Student: I have two sequences in front of me. The target is the YgjP-like metallopeptidase domain-containing protein, possibly one domain of it: MKKSATPDWEPLEETVPFDLFKAEVQAWAQRLEVTPHEIHLRPMKRKWASCSSRGRLTFDTELLRQPAEFRREVIVHELLHLKVPNHGPLFKALLRAYLASDS
The starting binder is a nanobody: QVQLVESGGGSVQAGGSLRLSCAASGNFDILKTMGWFRQAPGKEREGVAALYTISGNTYYADSVKGRFTVSLDNAKNTVYLQMNSLKPEDTALYYCAAGTDLLKLAQLREEDYEYWGQGTQVTVSA

Co-folded model of the target and the binder:
């Protein structure tokens, strides 16, 4: 059965269909004015997502079982790599701004 | 380059409290995940608690949940571990650790963390 691997909040134990997840990613991409080259879902061992230099976004399959607020954080985080490739002050400022807004 | 320095360890009686600090110096901006690990004598190092540096989301090992609180002071680039209701089994060398990715916090796997402090001793007497 499933391990207690979820973040320390009140998670929803339901799985979001990939098509809905992909639509969520595309909606955020539009808001951030970025265009991911590819969006993939596959098991990832150590982290929730990655972004290649060519704009391929890969998300861990278990992300579909996480609360919407956490999915949003991960999605916006990875999409921002298409705008700002490093986790410096600009990246952090933009991430906080987008997560604080209803955009 | 990031350097982590723990402080705040010491000896307390069971039921007591301690607050550990982990001051991060150097390029703090590359760190996304920070946490605490501990190693009791003769045991493998185990994860205690972790957080994301931007969102503040946290995770706790079952053995410390409800007793320990991890937090971050961004102005001081310092992560804290508030340890309440301490038990003799909490006796260990406590390490601060950090990584540059959004790690899966619930795994608390030491091999996923890239930067480590040298540790601070916590001793809890019965």
């Amino acid at each position: 059965m499933k391990k207690s691997a979820t973040p320390d909040w009140e998670p929803l134990e339901e799985t979001v269909p990939f098509d809905l997840f992909k639509a969520e990613v595309q909606a955020w991409a539009q808001r951030l004015e970025v265009t991911p080259h590819e969006i993939h879902l596959r098991p990832m061992k150590r982290k929730w997502a990655s972004c290649s230099s060519r704009g391929r976004l890969t998300f861990d399959t278990e992300l579909l079982r996480q609360p919407a607020e956490f999915r949003r954080e991960v999605i916006v985080h990875e999409l921002l790599h298409l705008k700002v490739p490093n986790h410096g002050p600009l990246f952090k400022a933009l991430l906080r701004a987008y997560l604080a807004s209803d955009s | 380059q990031v350097q982590l320095v723990e402080s705040g360890g010491g000896s307390v009686q069971a039921g007591g409290s301690l607050r550990l600090s982990c001051a991060a110096s150097g390029n703090f901006d590359i760190l996304k995940t920070m946490g605490w690990f501990r190693q009791a004598p003769g045991k493998e190092r185990e994860g205690v608690a972790a957080l994301y540096t931007i969102s503040g989301n946290t995770y706790y090992a079952d053995s410390v949940k409800g007793r320990f609180t991890v937090s971050l002071d961004n102005a001081k680039n310092t992560v804290y571990l508030q340890m309440n209701s301490l038990k003799p089994e909490d006796t260990a060398l406590y390490y601060c650790a950090a990584g540059t990715d959004l790690l899966k916090l619930a795994q608390l796997r030491e091999e996923d963390y890239e930067y480590w402090g040298q540790g601070t001793q916590v001793t809890v007497s019965a």
Where do they meet?

Tutor: Residues are counted straight along each chain, not by an antibody scheme. The modelled site on the target has a loop with Met44, Lys45, Arg46, Lys47 and Trp48, a helix with Phe70, Glu73, Val74 and His77, a turn with His87 and Gly88, and a second helix with Pro89, Lys92, Leu95, Arg96 and Leu99. Trp9 and Asp60 complete it. So it mixes positive charge, some negative charge and greasy patches. Every structure and every outcome we discuss is computed, not measured, and whether any of these designs really binds is unknown.

Student: Begin with CDR3. True or false: Leu103Val would cost the binder some of its predicted binding to the target.

Tutor: False; binding is predicted to be retained, so the current lead stays as it is. Leu103 makes only light contact with the target's Arg46, Lys47 and Trp48, and Val103 grazes Arg46 and Trp48. Both side chains are greasy and similar in size, which probably explains the small effect.

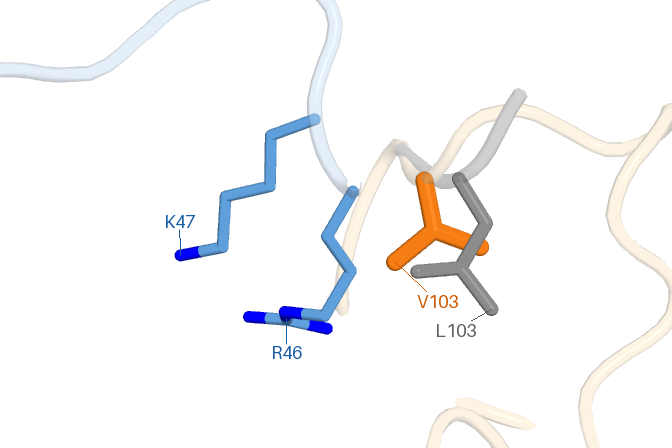
Leu103Val in close-up, with the old side chain in gray, the new one in orange, and the target's Arg46 and Lys47 in blue. Here and below, any dashes link polar atoms that lie close in one sampled model; the text counts only contacts that most of the models share.

Student: Next is CDR2, with Asn57Arg. Where does this variant stand relative to the current lead in predicted binding?

Tutor: Well ahead, so it becomes the current lead. Asn57 packs against the target's Trp9 and hydrogen-bonds to Glu73. Arg57 instead forms salt bridges with Glu69 and Glu73 and packs on Phe70. A positive side chain facing two acidic ones is a likely reason for the large predicted gain.

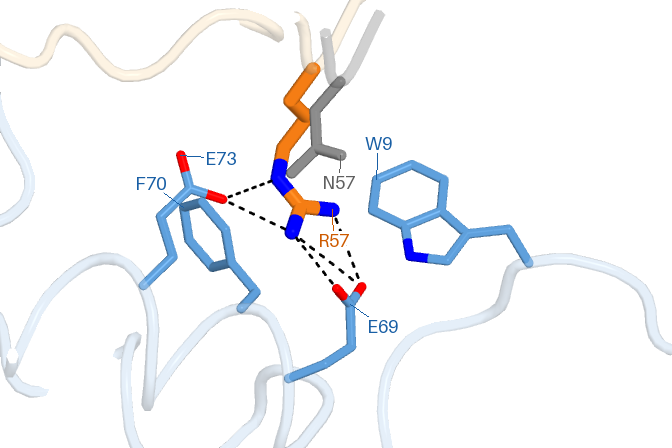
Asn57Arg in close-up, with the target's Trp9, Glu69, Phe70 and Glu73.

Student: With Arg57 in place, take Tyr52Arg, also in CDR2. Is its effect on predicted affinity positive, negative or null?

Tutor: Negative, and strongly so; the lead is unchanged. Tyr52 hydrogen-bonds to the target's Trp48 and packs on Phe70. The model can't place Arg52 with any confidence, so there are no new contacts to read. Losing an aromatic ring beside Phe70 plausibly hurts, though that is only an inference.

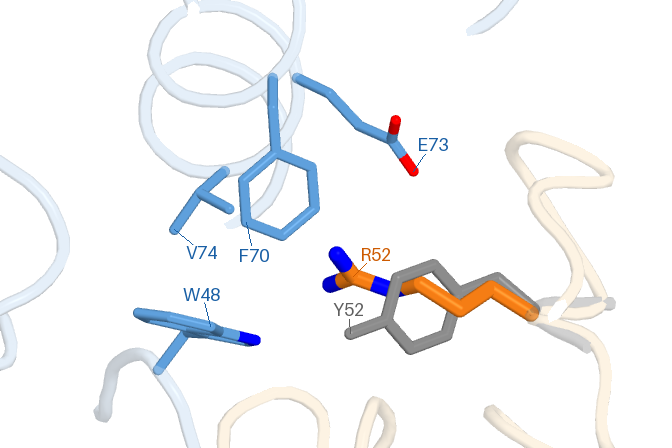
Tyr52Arg laid onto the earlier design's pose, with the target's Trp48, Phe70, Glu73 and Val74.

Student: On to CDR1 and Ile30Ser. What is the expected affinity change?

Tutor: None to speak of, and the lead stands. Neither Ile30 nor Ser30 has a lasting contact with the target in these models, which fits the flat result. Elsewhere, the binder's Leu103 now packs on the target's Arg46, with no visible benefit in the prediction.

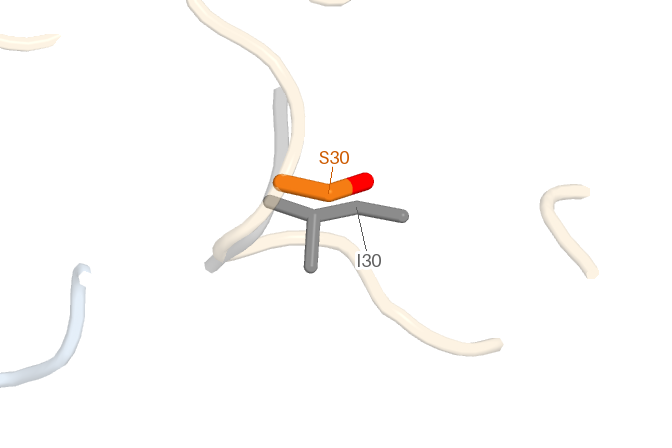
Ile30Ser in close-up, where no target residue lies near enough to be drawn.

Student: This step combines three mutations: Asp29Tyr and Lys32Asp in CDR1, and Gln107Arg in CDR3. True or false: together they would cost the binder some of its predicted binding.

Tutor: False; a large gain is predicted, and the triple mutant becomes the current lead. Asp29 packs on the target's His87 and Gly88 and has a salt bridge with Lys92; Tyr29 packs on Gly88 and Pro89. Lys32 hydrogen-bonds to His81 and packs on His81 and His87. Asp32 hydrogen-bonds to His77 and His87, packs on His77, and takes up a salt bridge with Lys92. Gln107 hydrogen-bonds to the backbone of Lys45, whereas Arg107 only packs on Lys45.

The pose also shifts: Leu31's backbone and Thr53 each gain a hydrogen bond to Lys92, while Ile54 loses packing on Phe91 and Ser55 loses packing on Glu73. Placing a negative charge near Lys92 may help, but the mutations came together, so none can claim the gain.

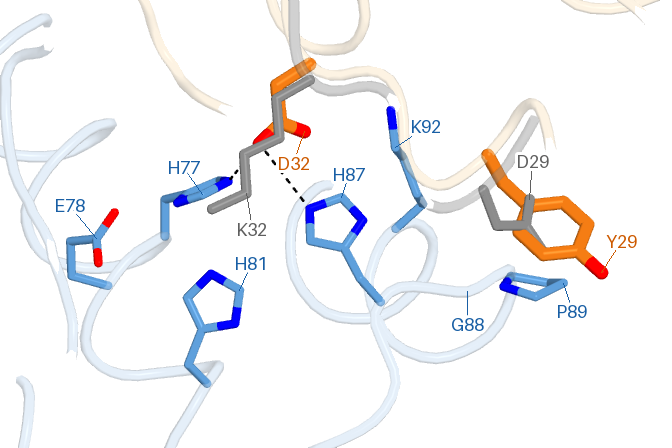
Asp29Tyr and Lys32Asp in close-up, with the target's His77, Glu78, His81, His87, Gly88, Pro89 and Lys92.

Student: Leu103Val again, now in this new lead. Where does it stand in predicted binding?

Tutor: Behind the current lead, which is kept. Leu103 now packs firmly on the target's Arg46, while Val103 only skims Arg46, Lys47 and Trp48. The shorter side chain probably gives up useful contact that the first version of the binder never had.

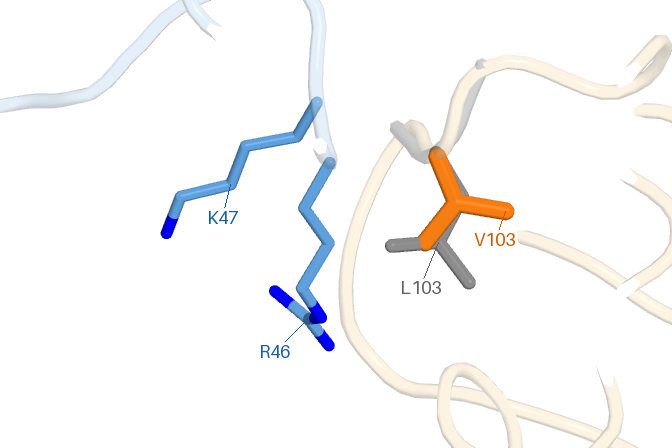
Leu103Val in close-up in the newer design, with the target's Arg46 and Lys47.

Student: Nearby in CDR3 is Asp101Glu. Is its effect on predicted affinity positive, negative or null?

Tutor: Null, so the lead remains. Asp101 forms salt bridges with the target's Arg46 and Lys47 and packs on Lys47. Glu101 keeps the bridge and packing at Lys47 but loses the bridge to Arg46. Keeping the negative charge is probably what matters most here.

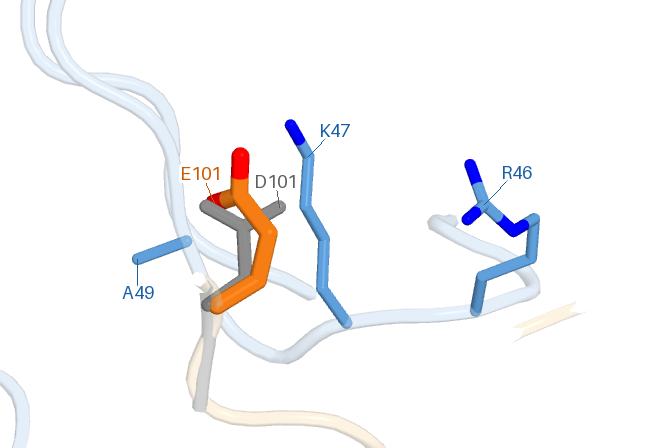
Asp101Glu in close-up, with the target's Arg46, Lys47 and Ala49.

Student: Now three trims in one step: Leu31Ile in CDR1, Ile54Val in CDR2 and Leu103Val in CDR3. What is the expected affinity change?

Tutor: A decrease, and the lead stays. Residue 31 keeps its backbone hydrogen bond to the target's Lys92, and residue 54 still packs on Lys92, Leu95 and Arg96. Arg57 even gains a hydrogen bond to Gln66. The visible loss is at 103, where packing on Arg46 fades to a light touch. That matches the drop predicted for Leu103Val alone, though the other two mutations were not tested separately.

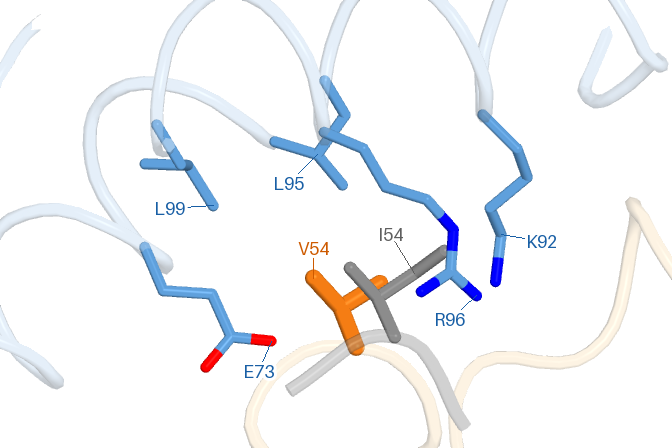
Ile54Val in close-up, with the target's Glu73, Lys92, Leu95, Arg96 and Leu99.

Student: True or false: Phe28Thr, at the start of CDR1, would cost the binder some of its predicted binding.

Tutor: False; binding is predicted to hold level, and the lead is unchanged. Phe28 has no steady contact with the target, and Thr28 only brushes Lys92. With so little contact either way, a flat result is unsurprising.

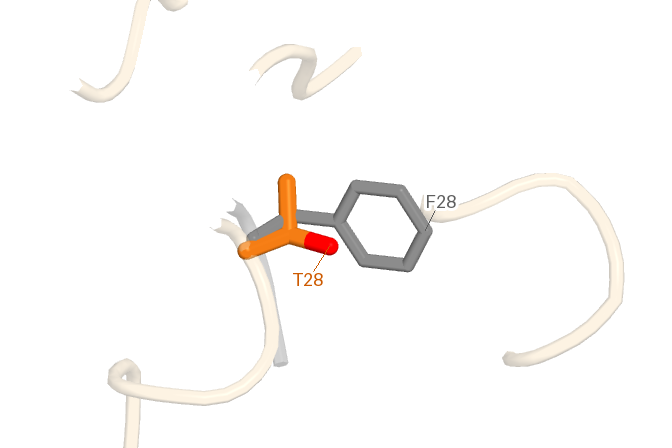
Phe28Thr in close-up, where no target residue is close enough to be drawn.

Student: Tyr29Asp restores the starting residue in CDR1. Where does it stand against the current lead?

Tutor: Level with it in the prediction, so the lead keeps Tyr29. Both residues pack on the target's Gly88 and Pro89, and Asp29 adds a backbone hydrogen bond to Lys92. The shared packing may be why they tie. It also suggests that Tyr29 was not essential to the triple mutant's gain.

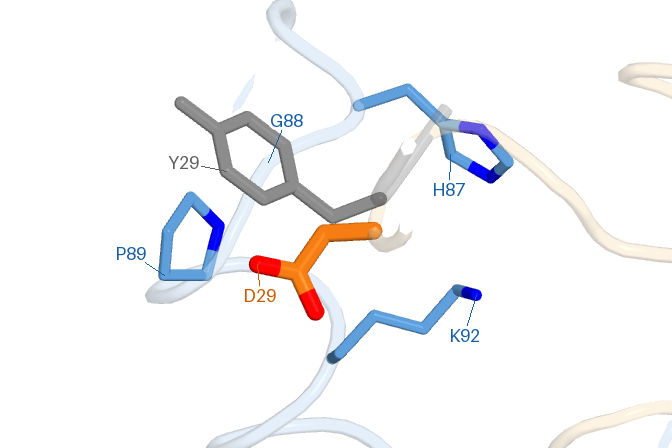
Tyr29Asp in close-up, with the target's His87, Gly88, Pro89 and Lys92.

Student: Next door is Ile30Phe. Is the predicted effect on affinity positive, negative or null?

Tutor: Negative, and the lead stands. In this lead, Ile30 packs on the target's His87. Phe30 does too, and adds a backbone hydrogen bond to it, but Asp32 loses its own hydrogen bond to His87. The bulkier ring may disturb its neighbour.

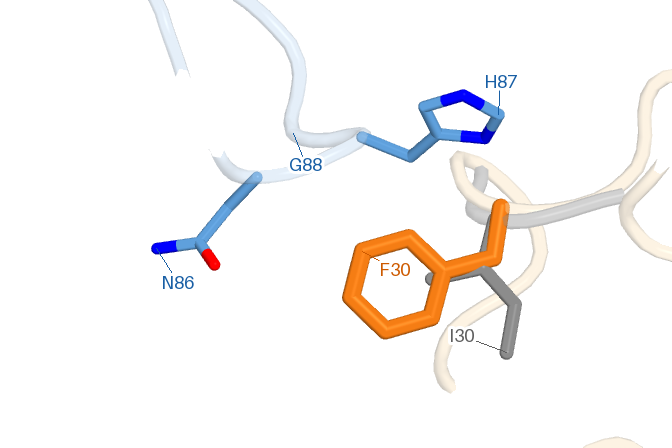
Ile30Phe in close-up, with the target's Asn86, His87 and Gly88.

Student: That brings us to Asp32 itself. What is the expected affinity change for Asp32Leu?

Tutor: A decrease, so Asp32 stays in the lead. It hydrogen-bonds to the target's His77 and His87, packs on His77 and has a salt bridge with Lys92. Leu32 packs on both histidines but loses every polar link. A greasy side chain cannot replace a charge beside a lysine, which likely explains the drop.

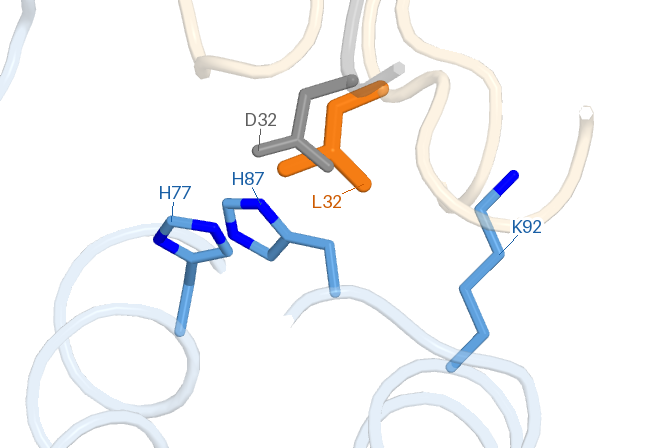
Asp32Leu in close-up, with the target's His77, His87 and Lys92.

Student: Another triple: Thr53Asp in CDR2, with Leu102Gln and Lys104Phe in CDR3. True or false: it would cost the binder some of its predicted binding.

Tutor: True; a large loss is predicted, and the lead is kept. Thr53 hydrogen-bonds to the target's Lys92. Leu102 pairs backbone to backbone with Trp48 and packs on Val74 and His77. Lys104 has a salt bridge with Asp60, a side-chain hydrogen bond to the backbone of Met44, backbone pairing with Arg46, and packing along that loop. None of the three replacements can be placed reliably. Phe104 cannot supply the lost charge, but the blame can't be divided among the three.

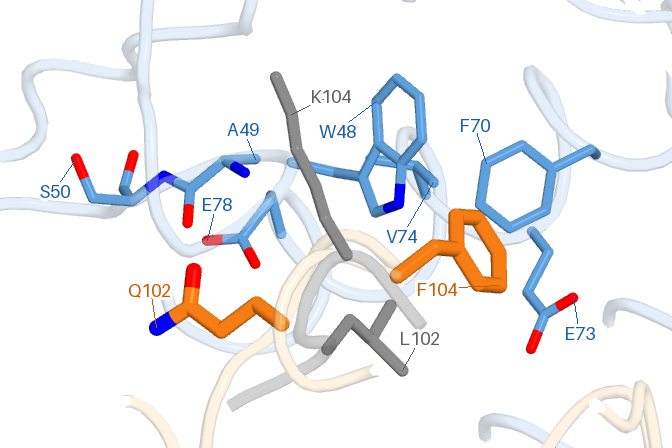
Leu102Gln and Lys104Phe laid onto the earlier design's pose, with the target's Trp48, Ala49, Ser50, Phe70, Glu73, Val74 and Glu78.

Student: Three mutations again: Ile30Ser in CDR1, plus Asp101Glu and Leu103Val in CDR3. Where does this variant stand?

Tutor: Level with the current lead in predicted binding, so nothing is carried forward. Ser30 swaps packing on the target's His87 for a backbone hydrogen bond to it. Glu101 keeps Lys47 but not the bridge to Arg46, Val103 touches the loop only lightly, and Lys104 loses packing on Arg46. Arg57 gains a hydrogen bond to Gln66. Leu103Val alone was predicted to be worse, so something here seems to offset it, but the contacts don't show what.

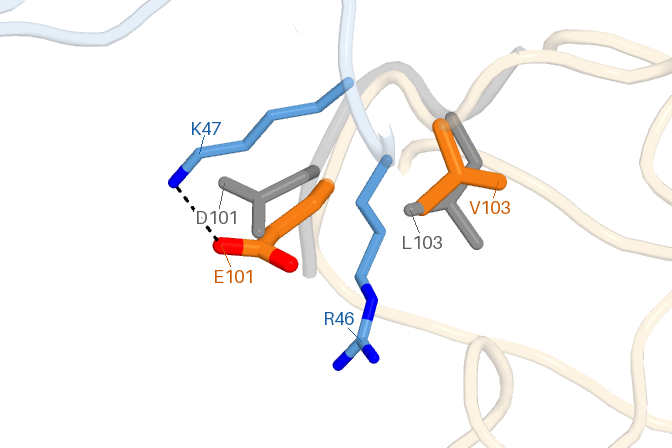
Asp101Glu and Leu103Val in close-up, with the target's Arg46 and Lys47.

Student: Now Ser55Pro and Tyr59Arg in CDR2, with Leu103Arg in CDR3. Is the combined effect on predicted affinity positive, negative or null?

Tutor: Negative, by a large margin; the lead stays. Pro55 packs on the target's Glu73 but loses Ser55's hydrogen bond to it. Arg59 gains a salt bridge with Asp8, where Tyr59 had no steady contact. Arg103 sits near Arg46 in place of Leu103's packing, and Asp101 loses its bridge to Arg46. Two like charges close together probably contribute, though the mutations weren't separated.

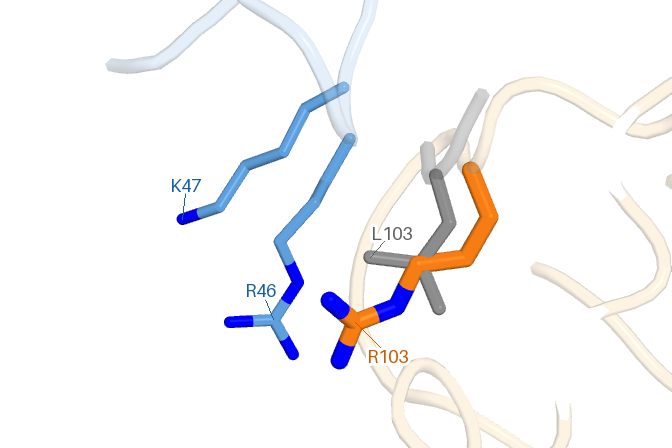
Leu103Arg in close-up, with the target's Arg46 and Lys47.

Student: Next, Tyr59Ser in CDR2 with Asp101Asn and Arg107Lys in CDR3. What is the expected affinity change?

Tutor: A decrease, and the lead is unchanged. Residue 59 lacks steady target contact before and after. Asn101 still packs on the target's Lys47 but loses the salt bridges to Arg46 and Lys47, and Lys107 loses Arg107's packing on Lys45. The missing negative charge at 101 is a plausible cause, but Arg107Lys may share in it.

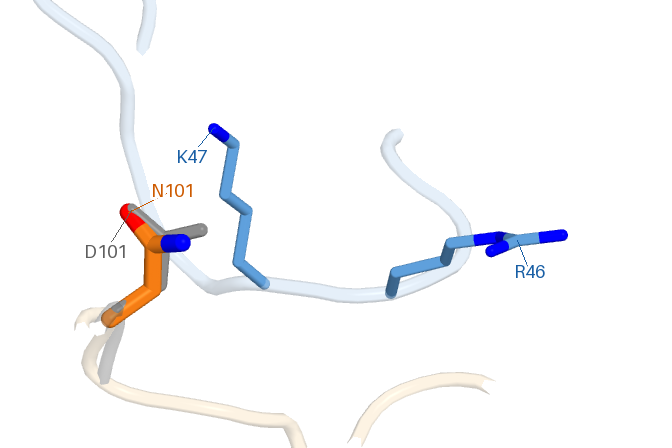
Asp101Asn in close-up, with the target's Arg46 and Lys47.

Student: True or false: Asp101Lys, on its own, would cost the binder some of its predicted binding.

Tutor: True; a loss is predicted, and the lead holds. Lys101 packs on the target's Lys47, but both of Asp101's salt bridges are gone, and Arg107 now lies close to Arg46. Reversing the charge beside a positive loop likely explains the drop.

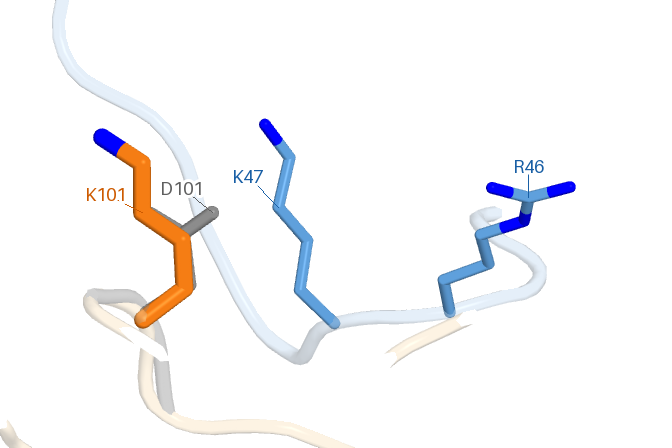
Asp101Lys in close-up, with the target's Arg46 and Lys47.

Student: So which design finishes best overall?

Tutor: The one carrying Asn57Arg, Asp29Tyr, Lys32Asp and Gln107Arg, predicted to bind far better than the start: QVQLVESGGGSVQAGGSLRLSCAASGNFYILDTMGWFRQAPGKEREGVAALYTISGRTYYADSVKGRFTVSLDNAKNTVYLQMNSLKPEDTALYYCAAGTDLLKLARLREEDYEYWGQGTQVTVSA

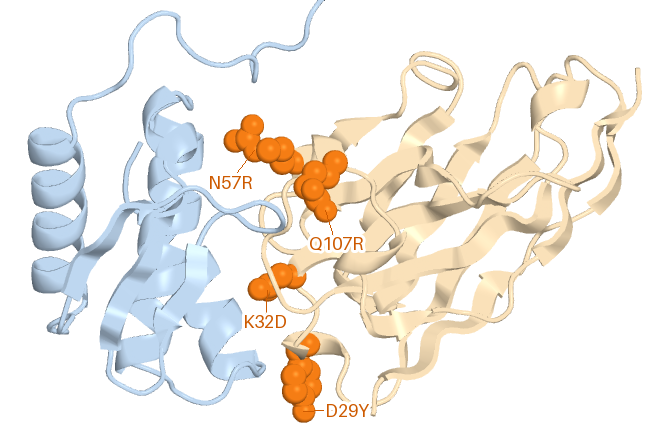
The whole final complex, with the target in pale blue, the binder in pale orange, and the side chains that differ from the start as orange spheres.

Student: What does this target want from a binder, then?

Tutor: The predictions favor matching charge to each patch. Facing the target's Arg46 and Lys47, position 101 wants a negative side chain: Asp and Glu rank level, while Lys ranks lower, as does Asn in a combined step. Position 32 favors Asp, near Lys92 and the two histidines, over Leu. Position 57 favors Arg over Asn by the acidic helix, although in the final model its listed contact is packing on Phe70, so the salt bridges are less certain.

Position 52 wants Tyr rather than Arg. Position 103 favors Leu once it packs on Arg46, though Val was tolerated in the start and in one combination. Position 30 accepts Ile or Ser but not the bulk of Phe, while 28 and 29 look forgiving.

Lys104, Leu102, Thr53 and Ser55 all make contacts worth keeping, but they changed only in combined steps, so their separate weights are unknown; the same caution covers Arg107. Above all, avoid adding positive charge beside the Arg46 and Lys47 loop, or trading a charged partner for a greasy side chain.